# Designing a nanobody against a Flavobacterium DUF1896 protein

The target is a DUF1896 domain-containing protein from Flavobacterium, possibly one domain of it: MEDLLKEKLWFYIIHNNPDLMFTLQEEYDVLGYLNEKVGSVKSLLEDMLSEDTPQYIIEEICLNILTEDLKPSRFIYLRSLLSEEFEKTYAAFQESGILTYEVINLIESCQPIFEAIGFTKENEEDPTLRNALIGQIADYLS

The starting nanobody is: DVQLQASGGGSVQAGGSLRLSCVASQNLGSFHALGWYRQVPGSQRERVALIARENIVYAGSVEGRFTISRDNAKNSIYLQMNNLKPEDSAVYYCRAFSRRSYWGQGTQVTVSS

Modelled complex:
């Protein structure tokens, strides 16, 4: 069960937080990170198994816990914003194979805005945040 | 810290009904799952009902008779218990899951024949 959770957590990171994926790979810490995270839910996992909780429910609960600090994703948000508001640039980045790297660069460029306004589940739909980020992306691209 | 306050226990005759309530000190949306468990003295706690997002599971012994539900506006989860049997007599606990799980204090249910 623990190995399955590590695989699913890594799959989640690759697709939702590739900035974290690259950091962990560059620091040679992928396995250490996964072991520590899944280890933090080991006691709860074992309790649910002893309580005859269905495996798919255990997986859902544990993965939600393991990914909580990875949400909301700045990468997913900025990629969607780029695709919605900068369609030609988005298509060009996809065609040239640099989209992921350019969105990671946007995370760094937008960091002061994310820190000043906040980026939480509660304000994910805030138009002030969205408009500020659009302005910063326009600056980045100019 | 998370606090869960269970209530609604009591004594009923077999065939009767009870509704258990559990009020959380935090928004229910902050939890990944919510459930009801029960314990008979000398035994381990057993899962009665569990909501994990859209998935609901019941113990086989209560399926069709018990219904778990939630009211996010009241930060409350409920267990509607119908057609109660003497073997349903136990202390009932609510449980919430976030980075770890949290237990309410129990509420006693006693079903007499």
């Amino acid at each position: 069960m623990e190995d399955l959770l590590k695989e699913k957590l890594w799959f989640y990171i690759i697709h939702n937080n590739p900035d974290l994926m690259f950091t962990l790979q560059e620091e040679y810490d992928v396995l250490g990170y996964l072991n520590e995270k899944v280890g933090s839910v080991k006691s709860l996992l074992e309790d649910m198994l002893s309580e005859d909780t269905p495996q798919y429910i255990i997986e859902e609960i544990c993965l939600n816990i393991l990914t909580e600090d990875l949400k909301p994703s700045r990468f997913i948000y900025l990629r969607s914003l780029l695709s919605e508001e900068f369609e030609k640039t988005y298509a060009a980045f996809q065609e040239s194979g640099i989209l992921t790297y350019e969105v990671i660069n946007l995370i760094e460029s937008c960091q002061p805005i994310f820190e000043a306004i906040g980026f939480t589940k509660e304000n994910e739909e805030d138009p002030t945040l969205r408009n500020a980020l659009i302005g910063q992306i326009a600056d980045y691209l100019s | 810290d998370v606090q869960l306050q269970a209530s609604g226990g009591g004594s009923v005759q077999a065939g009767g009904s009870l509704r258990l309530s559990c009020v959380a000190s935090q928004n229910l949306g902050s939890f990944h799952a919510l459930g009801w468990y029960r314990q008979v003295p000398g035994s381990q706690r057993e899962r009665v009902a569990l909501i994990a997002r859209e998935n609901i599971v019941y113990a086989g012994s209560v399926e069709g008779r018990f219904t778990i539900s939630r009211d996010n506006a009241k930060n409350s989860i409920y267990l509607q218990m119908n057609n109660l049997k003497p073997e349903d007599s136990a202390v009932y606990y609510c449980r919430a899951f976030s980075r770890r799980s949290y237990w309410g204090q129990g509420t006693q249910v006693t079903v007499s024949s």

The site is mostly helical. It combines hydrophobic target residues (L44, M48, Y56, I57, I61, I65) with acidic ones (D47, E51, E60, E68) and a loop from D52 to P54. Nanobody numbering runs sequentially along the chain, without an antibody scheme.

All structures and binding effects here are computed, not measured. Each design is built on and compared with the best so far, the incumbent.

## F97S

F97S, in CDR3, is expected to hurt binding badly. The phenylalanine rests against target L44, M48 and I61, and with serine the complex cannot be modelled reliably. A small polar side chain probably leaves this hydrophobic patch uncovered.

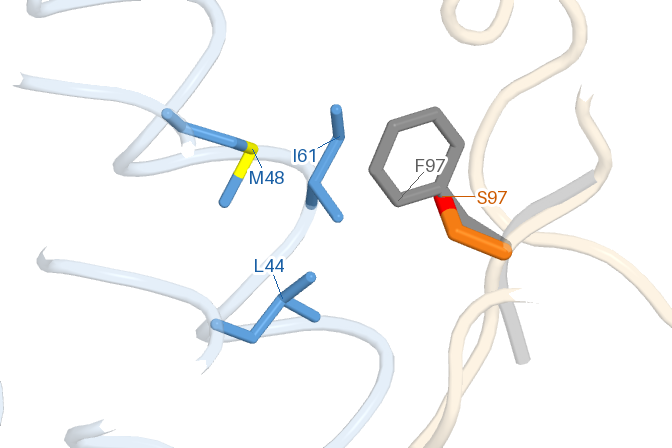
F97S laid onto the earlier pose near target L44, M48 and I61, with the old side chain gray, the new one orange and target residues blue. Each close-up shows one of several predicted models, with close polar atoms joined by dashes; the text counts only contacts that most of the models share.

## L50V+A52V

Predicted binding is sharply reduced by L50V+A52V in CDR2. Binder L50 grazes target T53, I57 and I61, while binder A52 sits against I57. The variant has no dependable pose, so shortening one side chain and enlarging the other remain equally plausible causes.

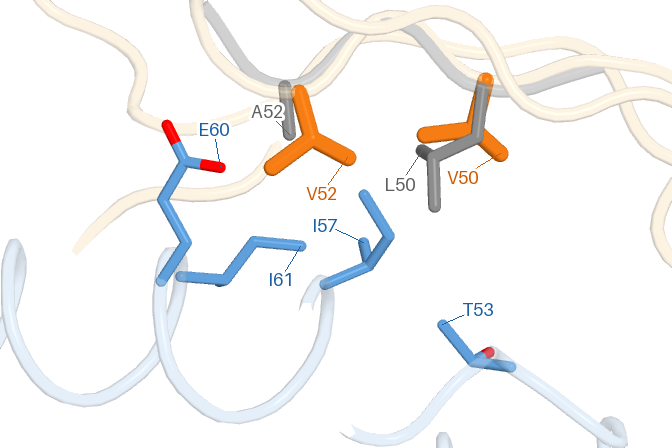
L50V+A52V laid onto the earlier pose near target T53, I57, E60 and I61.

## E54I

E54I, in CDR2, is predicted to stabilize the complex and becomes the incumbent. The glutamate has no steady target contact, whereas isoleucine lies against target E60 and hydrogen-bonds to it through the backbone. Binder R53 and N55 gain backbone bonds to E60 too, although R53 loses its salt bridge, and binder A52 shifts from target I57 to E60. Removing a negative charge may let the loop settle around this carboxylate.

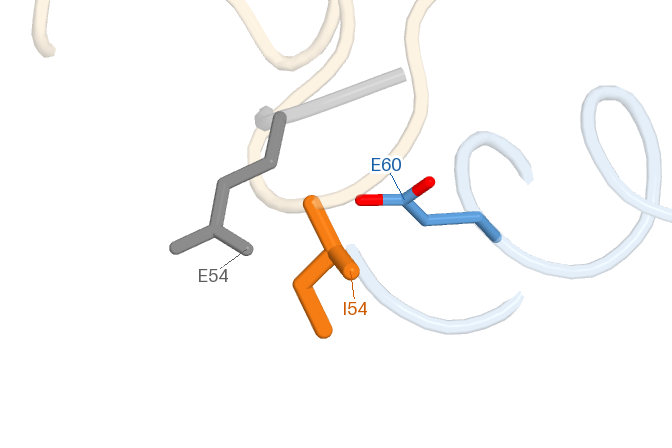
E54I beside target E60.

## A52H

With A52H, the nanobody is much less likely to bind, by the model. Alanine sits against target E60, but the histidine variant cannot be placed with confidence. The ring is probably too large for the space.

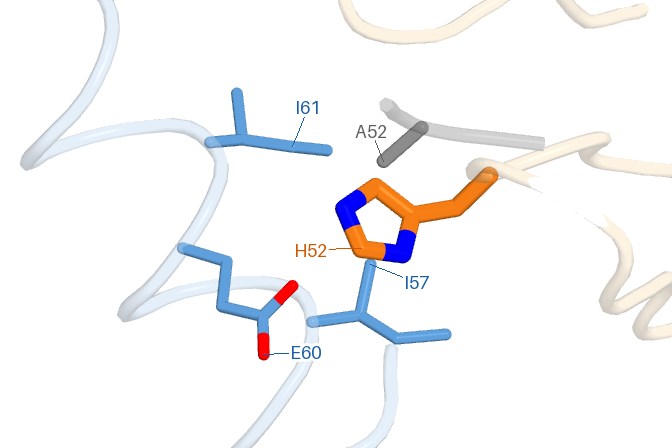
A52H near target I57, E60 and I61.

## I54K+S98F

I54K+S98F is expected to hurt. Lysine keeps isoleucine's contacts with target E60 without adding a salt bridge, and phenylalanine in CDR3 only brushes target I65. Binder N55 loses its backbone bond to E60, and binder R99 leaves I65. Either substitution could be responsible.

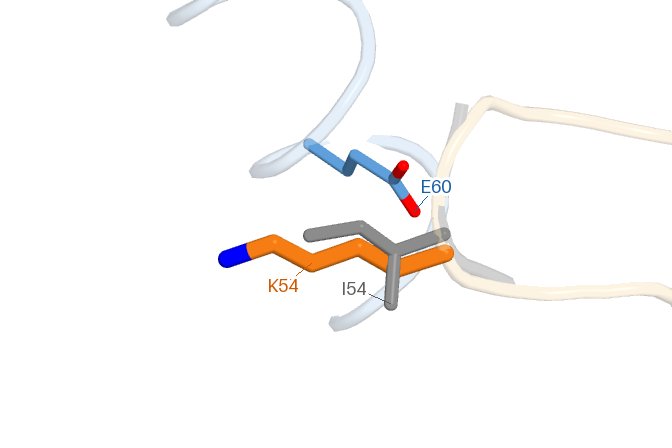
I54K beside target E60.

## H32K+F97Y

The pair H32K+F97Y is predicted to destabilize the complex. In CDR1, lysine replaces a hydrogen bond to target E68 with a salt bridge. Tyrosine keeps the contact with target L44 but loses M48 and I61. Its hydroxyl may suit that nonpolar patch poorly, though the two effects are not separated.

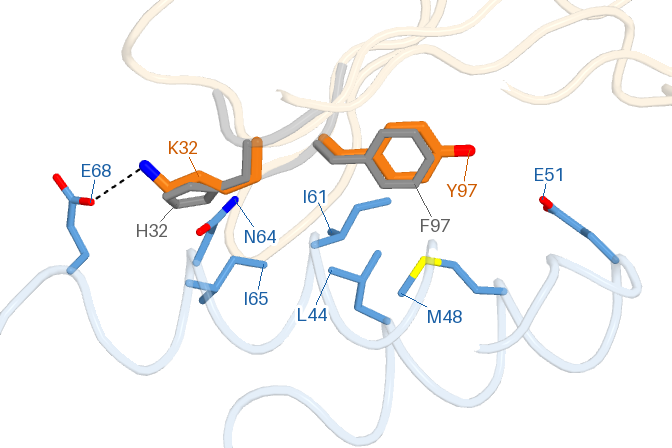
H32K+F97Y with target L44, M48, E51, I61, N64, I65 and E68.

## R95L

Predicted binding falls steeply with R95L in CDR3. Arginine forms a salt bridge with target E51, which leucine cannot, and no reliable pose remains. This charge pair probably anchors the loop.

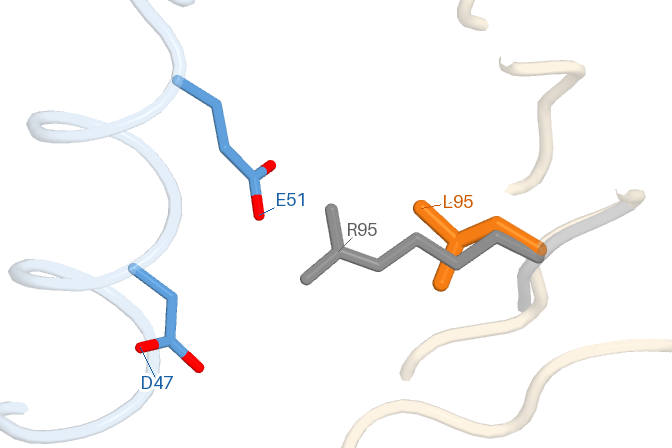
R95L laid onto the earlier pose near target D47 and E51.

## H32K+R53E

H32K+R53E is expected to help and is carried forward. Binder K32 again forms a salt bridge with target E68, though it lies near target K121. At binder position 53, glutamate keeps the backbone bond to target E60, gains a hydrogen bond to target N64 and removes arginine's like-charge approach to target K71. Framework R47 also gains bonds to target E51 and T53. These gains may outweigh placing an acid near E60, but neither substitution can be credited alone.

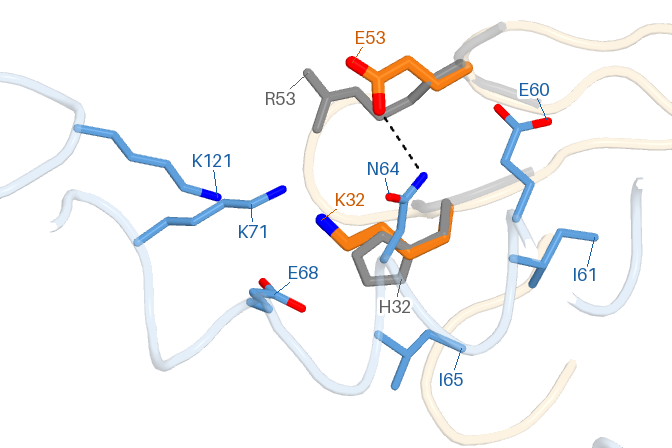
H32K+R53E with target E60, I61, N64, I65, E68, K71 and K121.

## A52W

A52W greatly reduces predicted binding. Tryptophan extends alanine's contacts with target I57 and E60 to Y56 and I61, and hydrogen-bonds to E60. However, framework Y37 loses its bond to target E51, and framework R47 loses those to the backbone of target E51 and D52. The ring seems to gain local contact by displacing the rest of the interface.

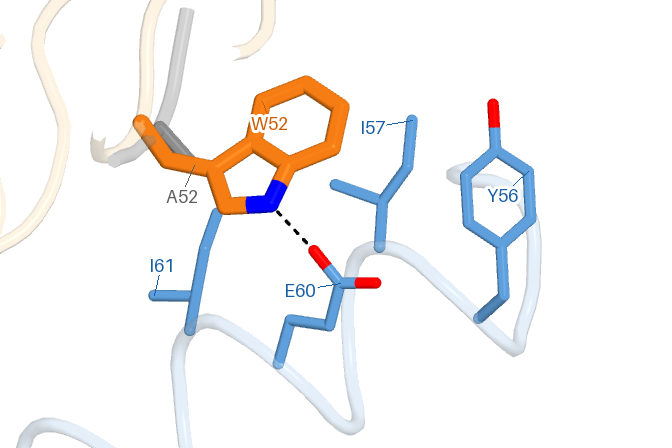
A52W with target Y56, I57, E60 and I61.

## S101T

S101T, in CDR3, leaves predicted binding essentially unchanged, and the incumbent stays. Both side chains only skim target L44, so an extra methyl group probably has little to act on.

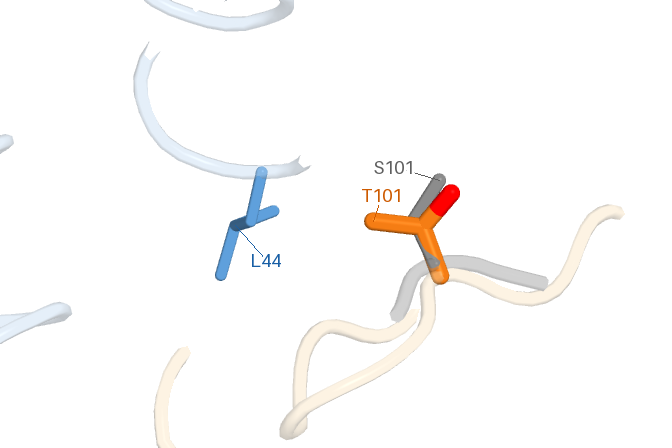
S101T near target L44.

## K32H+A33G

The model finds K32H+A33G, in CDR1, more likely to bind, making it the incumbent. Histidine still lies against target N64, I65 and E68, giving up both the salt bridge and the like-charge approach to target K121. Glycine largely withdraws from target I61, while binder A52 and F97 gain contact with it. Losing the methyl group may let these neighbours close in, although relief of repulsion could also contribute.

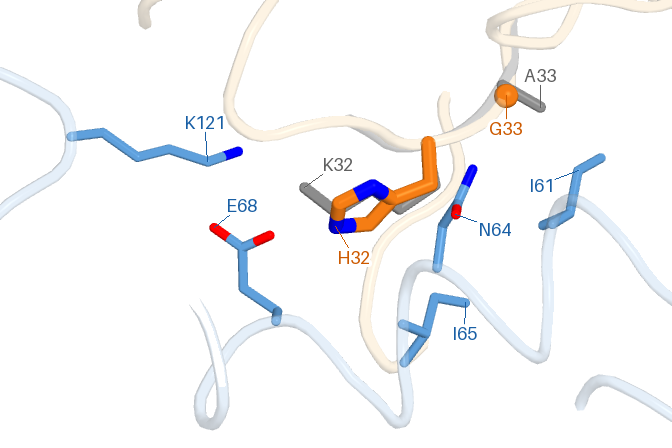
K32H+A33G with target I61, N64, I65, E68 and K121.

## N55V+R95N

N55V+R95N is predicted to destabilize the complex severely. Binder N55 lies against target Y56 and I57 and bonds to E60 through both side chain and backbone. Valine lacks that side-chain amide, and asparagine at 95 cannot form the salt bridge to target E51. The variant has no trustworthy pose. Since R95L has a similar effect, losing the arginine may be explanation enough.

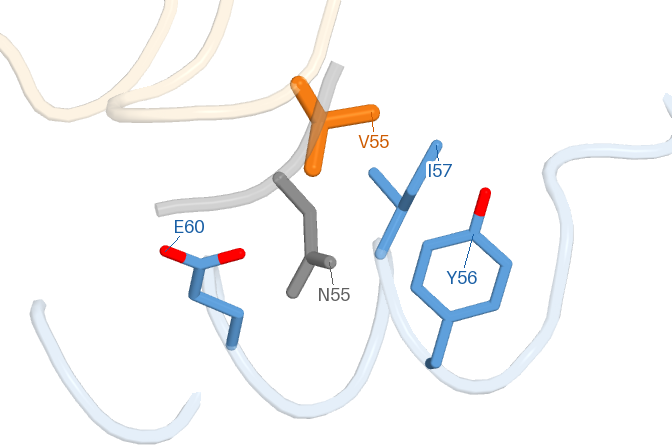
N55V near target Y56, I57 and E60.

## L50F+E53M

A large drop in predicted binding follows L50F+E53M. Binder L50 now fits against target I57 and I61, and binder E53 bonds to target E60 through its backbone. The variant's placement is uncertain, so crowding by the ring and loss of polarity at 53 both remain possible causes.

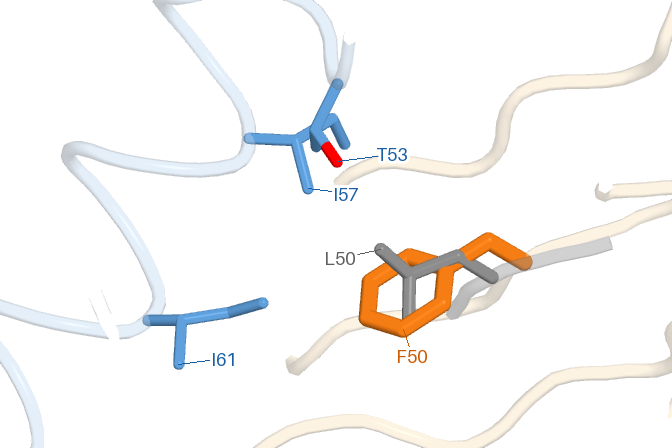
L50F near target T53, I57 and I61.

## A52G+S98A

A52G+S98A is expected to weaken binding. Alanine at 52 nestles against target I57, E60 and I61, whereas glycine makes only glancing contact with I57 and E60. Binder position 98 stays at the fringe of target L44 and I65.

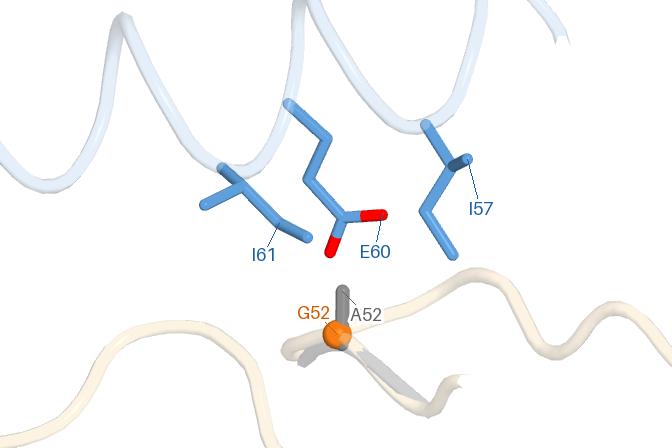
A52G near target I57, E60 and I61.

## S98A

On its own, S98A makes no appreciable difference to predicted binding and is not kept. Its faint contacts with target L44 and I65 persist, though binder Y37 loses its bond to target E51. This points to A52G as the cause of the previous loss, probably through the missing methyl group.

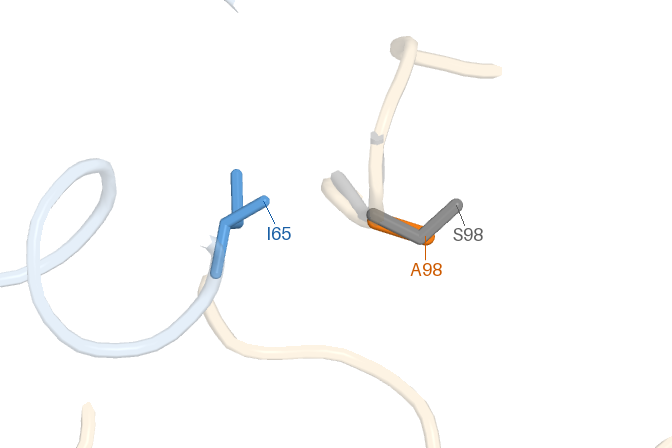
S98A near target I65.

## E53F

E53F is expected to hurt considerably. Phenylalanine keeps the backbone bond to target E60 and rests against it without glutamate's like charge. Yet framework R47 loses its bonds to target E51 and T53. A bulky nonpolar ring may suit these polar surroundings poorly, but the local contacts do not explain so large a loss.

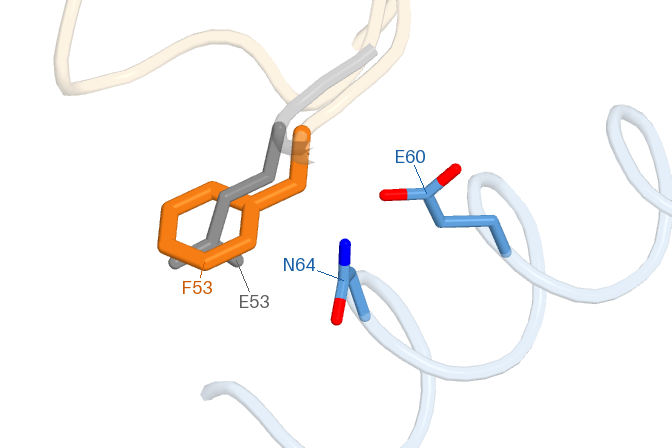
E53F near target E60 and N64.

## The final design

The best design carries A33G+R53E+E54I, with H32 restored: DVQLQASGGGSVQAGGSLRLSCVASQNLGSFHGLGWYRQVPGSQRERVALIAEINIVYAGSVEGRFTISRDNAKNSIYLQMNNLKPEDSAVYYCRAFSRRSYWGQGTQVTVSS

Its predicted binding is much improved over the start, and the modelled interface is moderately confident.

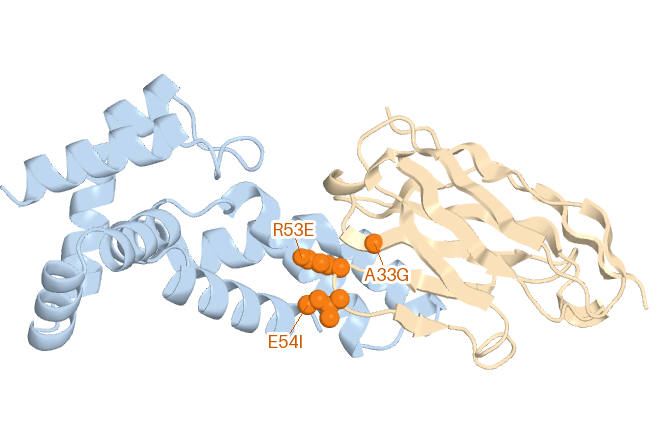
The final complex, with the target pale blue, the binder pale orange and side chains that differ from the start as orange spheres.

## What this target wants

The predictions favor phenylalanine at binder position 97, covering target L44, M48 and I61, and arginine at 95, paired with target E51. Framework Y37 and R47 add hydrogen bonds around target E51 to T53.

In CDR2, they favor a backbone that wraps target E60, with a polar residue at 53, isoleucine over glutamate at 54, and N55 retained. Position 52 appears sized for alanine. Leucine at 50 covers target I57 and I61, although its replacements appear only in pairs, as does the favored CDR1 combination of H32 and G33. Conservative changes at 98 and 101 matter little.

The predictions argue against bulk at binder position 52, phenylalanine at 53, a small polar residue at 97 and loss of the positive charge at 95.